Mutations in a helical minibinder against an HPr domain-containing protein

The target was an HPr domain-containing protein from Leptotrichiaceae, or possibly one domain of it: MVSKSLTFNGPQGMHARPAGALVKKAKEFESKIELVYNGNSFNAKAITKLLSAGIKSGAEITVTADGPDEEKALESVSEFISNIVD

The starting design was a minibinder of 68 residues: PSILETLENIGDAFLISLINFVNGIKAEVRKKLGKGEAEKIVKKIEEEADEIDMSIYDTFEKIRKKLQ

Here is the predicted structure of the unmutated complex.
């Protein structure tokens, strides 16, 4: 399992559009991928969980990846989140 | 607001309402059943709800593309 901490800067928080796009990115990888926010873990492959997490603009989150492609998953998903502008 | 912004707001509100509706169903299942049995059913409900929510998201994305 690998992890990386970053700031979520989506200007309207983790709403439907960035959440759905993130789910599609995360599903490219076999690894289990989660976002950790305020001590809770949220499945990054489940749009319902992401929408329910209450992640707001400026939130500090940790991305975790655990599986056969965990290094690639962590790098790609973290970069995707860092580039969210929706 | 623009029509695209209005669609975004409608989509967000609809998905949040559906999440709240499904949360009510999960709460009722937990109230009526034993913990182990309830959690098996809740997990299946969550999986189905997630598939529905993702399909709704895909539908809104298709509409957005046609309005651009």
């Amino acid at each position: 399992m690998v992890s990386k901490s970053l700031t979520f800067n989506g200007p309207q928080g983790m709403h439907a559009r960035p959440a759905g796009a993130l789910v599609k990115k995360a599903k490219e990888f076999e690894s289990k991928i989660e976002l950790v926010y305020n001590g809770n873990s949220f499945n990054a492959k489940a749009i319902t969980k992401l929408l329910s997490a209450g992640i707001k603009s400026g939130a500090e989150i940790t991305v975790t990846a655990d599986g056969p492609d965990e290094e690639k998953a962590l790098e790609s998903v973290s970069e995707f989140i860092s580039n969210i502008v929706d | 607001p623009s029509i695209l912004e209005t669609l975004e707001n409608i989509g967000d509100a609809f998905l949040i309402s559906l999440i709240n509706f499904v949360n009510g169903i999960k709460a009722e299942v937990r109230k009526k059943l034993g913990k182990g049995e309830a959690e098996k059913i809740v997990k299946k409900i969550e999986e189905e709800a997630d598939e529905i929510d993702m399909s709704i998201y895909d539908t809104f994305e298709k509409i957005r593309k046609k309005l651009q």

The site had two parts, one running from target H15 to K24 and the other from target K45 to S52. Both were largely helical, and together they offered small or hydrophobic side chains bordered by the target's basic R17, K24 and K49. The binder laid two helices across this surface. The first brought E8 and D12 to target H15, and L15 and I19 to target L51. The second set M54 and Y57 against target G20 and I47, with acidic residues on either side. All effects on binding described here were estimated from computed structures, and none has been tested experimentally.

The first trial, N23E, left predicted binding unchanged. Neither asparagine nor glutamate at this first-helix position made a lasting contact with the target. Binder E8 lost its packing against target R17 at no apparent cost, and the starting design remained the running best.

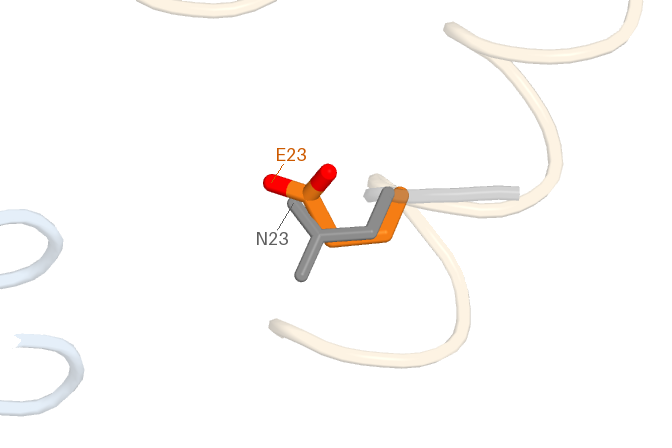
Binder mutation N23E, with the old side chain in gray and the new in orange; target residues, blue in other close-ups, are too distant to appear. The close-ups each come from a single predicted structure, whose polar contacts are dashed; only those that persist from model to model count as bonds in the text.

E8D, also in the first helix, was predicted to stabilize the complex and was carried forward. The glutamate had hydrogen-bonded to target H15 and rested against both H15 and R17, whereas the shorter aspartate kept only the R17 contact. The contacts do not explain the gain, though a less flexible acid may be cheaper to hold beside this basic patch.

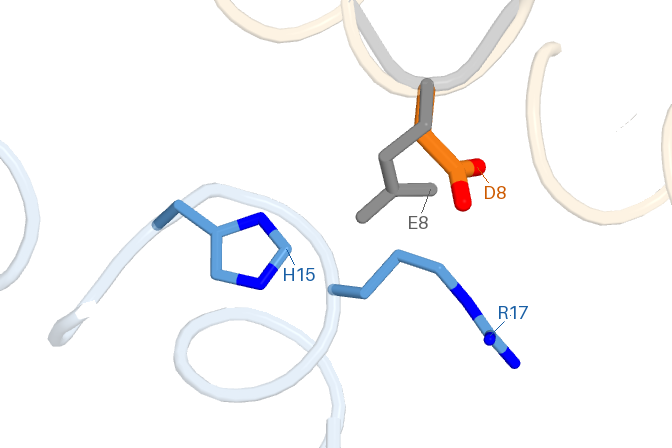
Binder mutation E8D beside target H15 and R17.

With I16M, the modelled interface improved again, giving a new running best. Isoleucine and methionine both merely grazed target L51 from the first helix. An unbranched side chain may sit more comfortably in the helix, but no new contact accounted for the result.

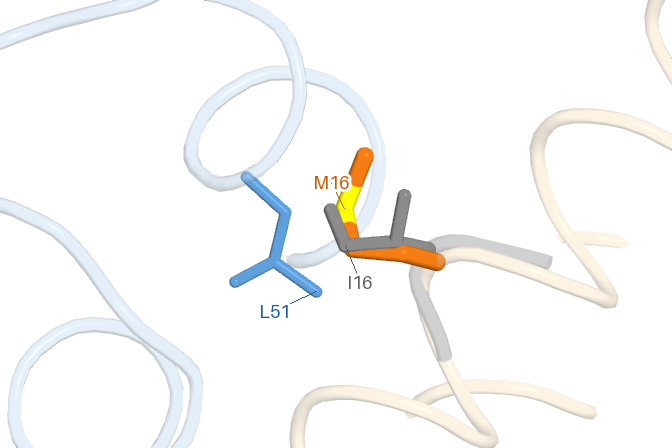
Binder mutation I16M with target L51.

D53Y, in the second helix, made predicted binding far weaker. The aspartate's hydrogen bond to target T48 gave way to a ring lying against target I47 and T48. Meanwhile binder L15, I19 and M54 lost contact with target L51, T48 and G20, respectively, suggesting that the bulky tyrosine pushed the surrounding surfaces apart.

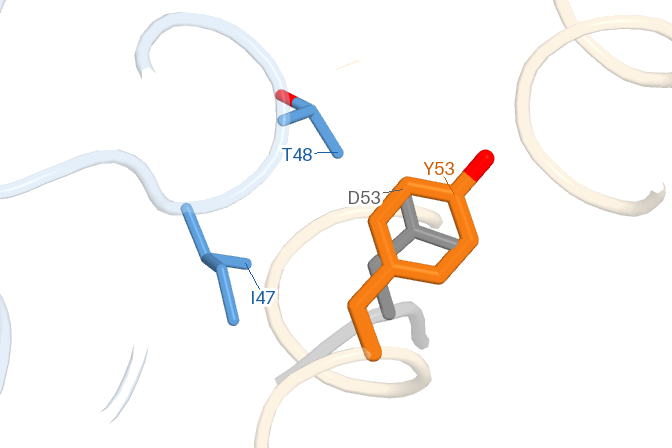
Binder mutation D53Y with target I47 and T48.

At the same position, D53A was predicted to boost binding and joined the running best. Alanine also gave up the hydrogen bond, and only brushed target I47 and T48. Binder M54 again lost target G20, and binder K26 came near the similarly charged target K49, but the first helix kept its hydrophobic contacts. A small, helix-favoring residue probably avoided both the bulk of tyrosine and the cost of partly burying a carboxylate.

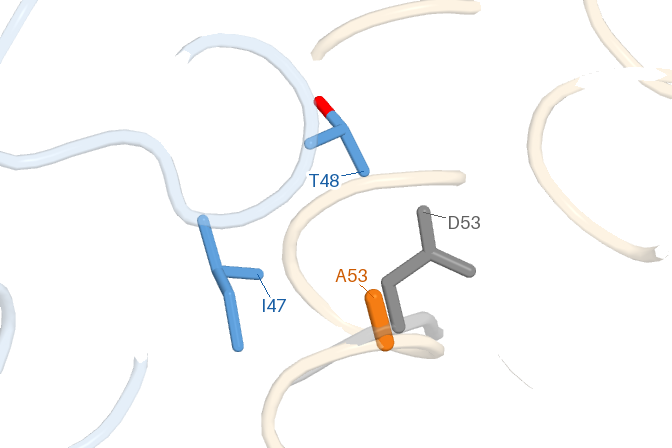
Binder mutation D53A with target I47 and T48.

R64P was predicted to destabilize the complex severely. The arginine, late in the second helix, had lain against target R17 despite their shared charge. Proline still touched that residue, but target R17 switched its salt bridge from binder E61 to D8. Proline lacks a backbone amide hydrogen, so distortion of the helix is a likely cause.

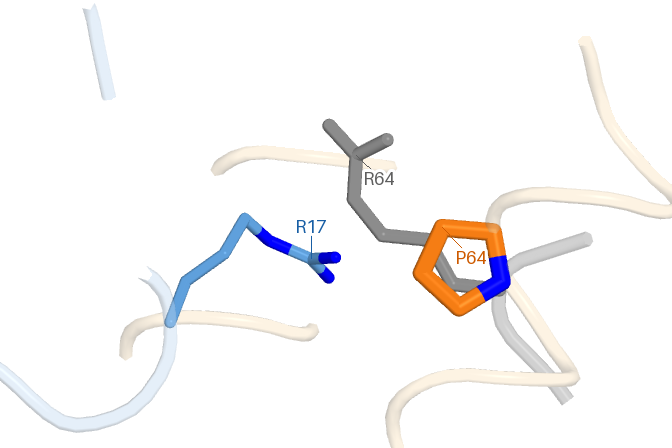
Binder mutation R64P next to target R17.

Predicted binding was essentially unchanged by E61D, which was not kept. Shortening this second-helix acid broke its salt bridge to target R17 and left only a glancing contact with target K24. That bridge therefore seemed dispensable, and its loss alone was unlikely to explain the proline result.

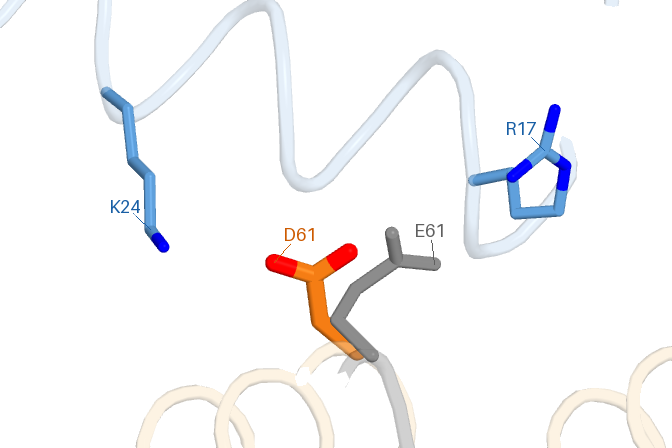
Binder mutation E61D with target R17 and K24.

The next trial, E46R, reduced predicted binding. From the second helix, the glutamate had formed a salt bridge with target K49, and arginine put a positive charge beside that same lysine. Binder K26 was no longer close to target K49, but any relief apparently failed to offset the exchange of attraction for repulsion.

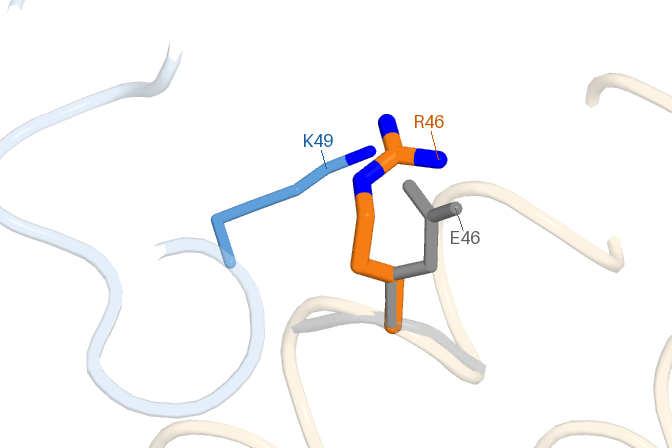
Binder mutation E46R beside target K49.

M54W neither improved nor worsened the modelled interface appreciably, so methionine stayed. In the middle of the second helix, it had touched target V23, K24 and I47, and tryptophan kept these while adding G20. However, neighboring binder Y57 lost its packing with target R17 and K24 and its hydrogen bond to the backbone of target A21. The gains and losses may have cancelled.

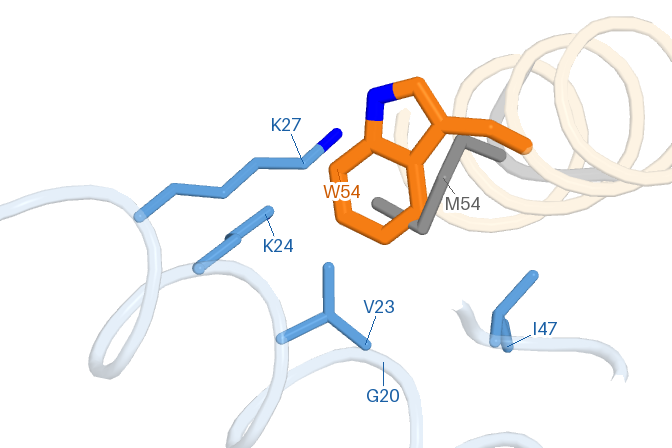
Binder mutation M54W among target G20, V23, K24, K27 and I47.

The modelled interface deteriorated sharply with I19R. This first-helix isoleucine had nestled against target T48 and L51. Arginine instead lay along target L51 and S52 and hydrogen-bonded to the L51 backbone, while binder L15 lost target L51 and binder Y57 lost target A16 and I47. The new polar bond seemed poor compensation for disturbed hydrophobic packing on both helices.

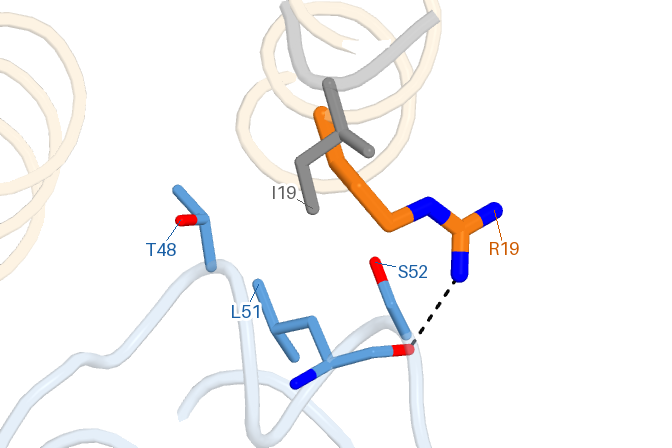
Binder mutation I19R with target T48, L51 and S52.

S17M made no real difference to predicted binding and was left behind. The serine had no persistent target partner from its place in the first helix, and the longer methionine found none either.

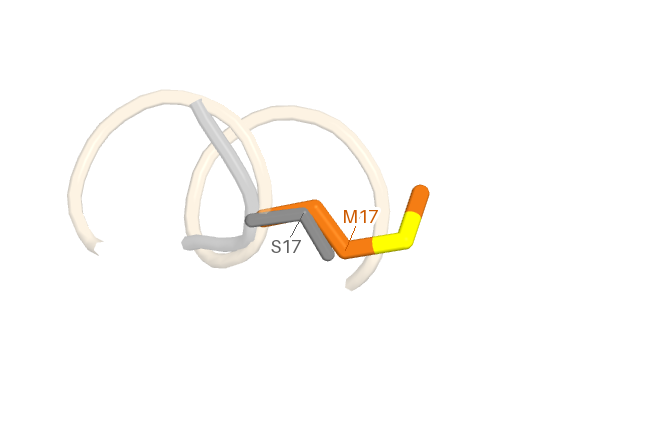
Binder mutation S17M, with no target residue near enough to draw.

After D58A, predicted binding was about the same, and the running best stood. Alanine removed the second helix's salt bridge to target K24, and binder M54 and Y57 also lost touch with that lysine. An exposed ion pair often contributes little because water competes for both charges, which may have been the case here.

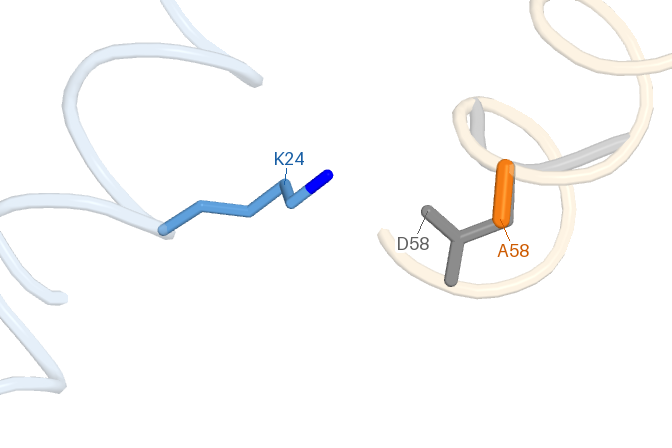
Binder mutation D58A with target K24.

L15F, in the first helix, was predicted to diminish binding. Phenylalanine retained the leucine's contact with target L51 and reached target A16 as well, but binder Y57 lost its own contact with A16. The larger ring may have intruded on space that the tyrosine filled better.

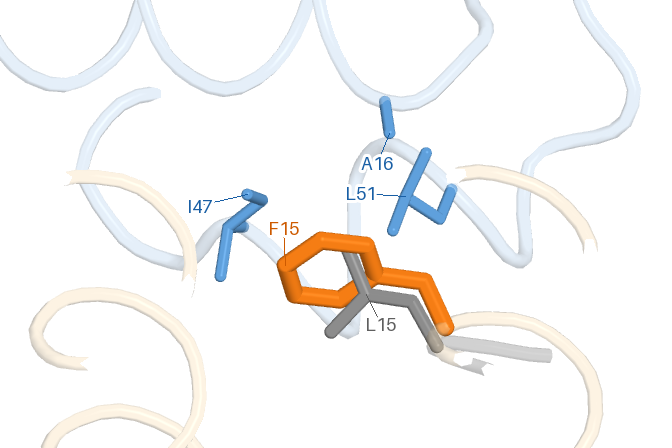
Binder mutation L15F with target A16, I47 and L51.

With I19F, predicted binding was much weaker. The ring met target S52 in place of the isoleucine's partners, T48 and L51, and binder L15 again lost target L51. Since a hydrophobic replacement fared poorly just as a charged one had, the requirement here was probably for a compact shape.

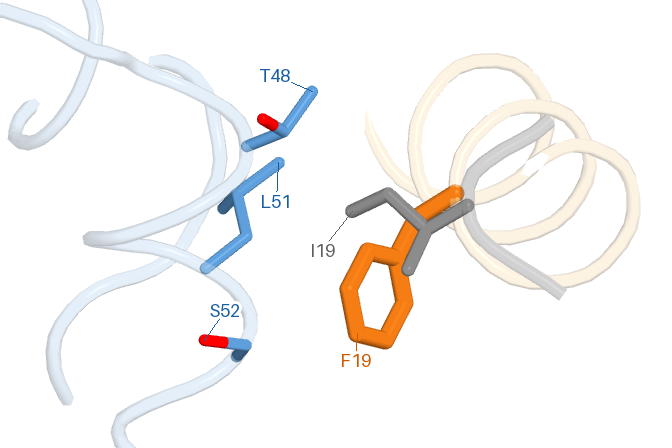
Binder mutation I19F with target T48, L51 and S52.

D8R reduced predicted binding. In the running best, this first-helix aspartate made only light contact with target R17, while arginine settled against target H15. Both longer residues seen here, glutamate and arginine, touched H15 and did less well than aspartate. A short side chain may thus fit best, and a positive charge near target R17 may have been a further liability.

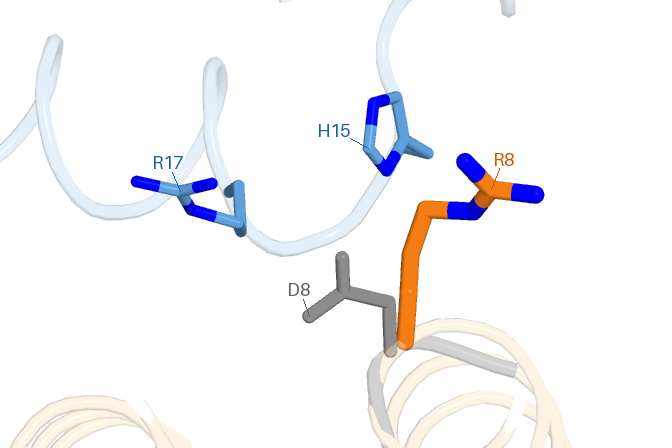
Binder mutation D8R beside target H15 and R17.

P1Q left predicted binding where it was and was not adopted. In the loop at the binder's amino terminus, neither proline nor glutamine engaged the target consistently.

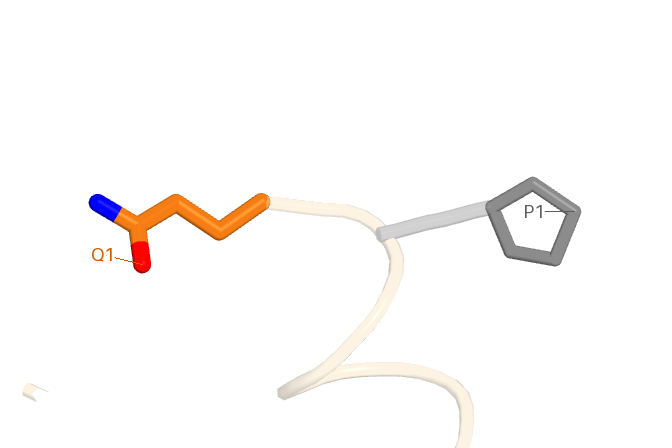
Binder mutation P1Q, with the old binder superposed on the new pose and no target residue close enough to show.

L18F had no appreciable effect on the modelled interface, so leucine was retained. Although it adjoined binder I19 in the first helix, this position formed no stable target contact with either side chain. One step along a helix turns a side chain by about a hundred degrees, which probably gave the ring room.

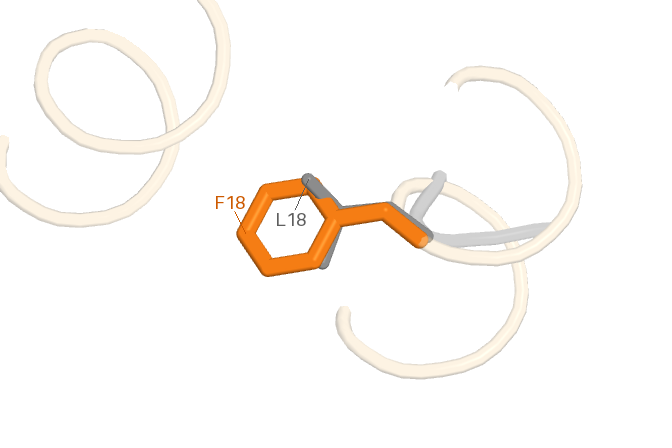
Binder mutation L18F, with no target residue within drawing range.

R64K was predicted to destabilize the complex. Lysine kept a positive charge near target R17 but lost the arginine's packing against it. As with proline, target R17 traded binder E61 for D8 as its salt-bridge partner, and here binder Y57 also lost target K24. Arginines can stack their flat guanidinium groups despite the like charge, an interaction that neither replacement could offer and that might explain the preference.

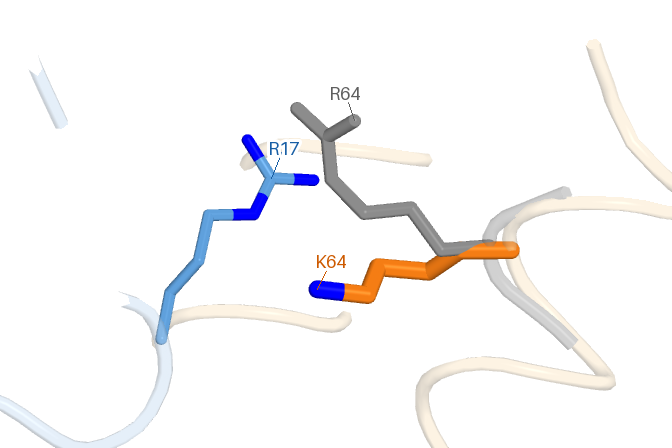
Binder mutation R64K next to target R17.

The best design overall was E8D/I16M/D53A, with far stronger predicted binding than the start and a confidently modelled interface: PSILETLDNIGDAFLMSLINFVNGIKAEVRKKLGKGEAEKIVKKIEEEADEIAMSIYDTFEKIRKKLQ

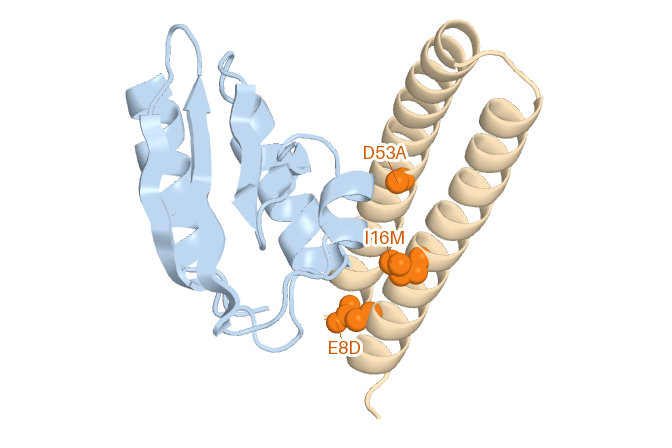
The whole final complex, with the target in pale blue, the binder in pale orange and the side chains of binder D8, M16 and A53 as orange spheres.

Taken together, the predictions favored a closely fitted hydrophobic center. Compact aliphatic residues suited binder positions 15 and 19, with leucine against target L51 and isoleucine against T48 and L51. Binder M54 and Y57 covered target I47 and the helix spanning A16 to K24, and position 54 tolerated tryptophan without benefit. Binder D12 hydrogen-bonded to target H15 and the A16 backbone, and binder D50 to the backbone of target I47 and T48 and the T48 side chain. These two aspartates and Y57 were never mutated, so their importance rests on contacts alone.

Around that center, the models preferred a binder with a short acid at 8, methionine at 16, alanine at 53, glutamate at 46 facing target K49, and arginine at 64 against target R17. The salt bridges from binder 58 and 61 could each be given up with little change. The predictions argued against larger side chains at binder 15, 19 and 53, positive charge at 8 and 46, and proline or lysine at 64.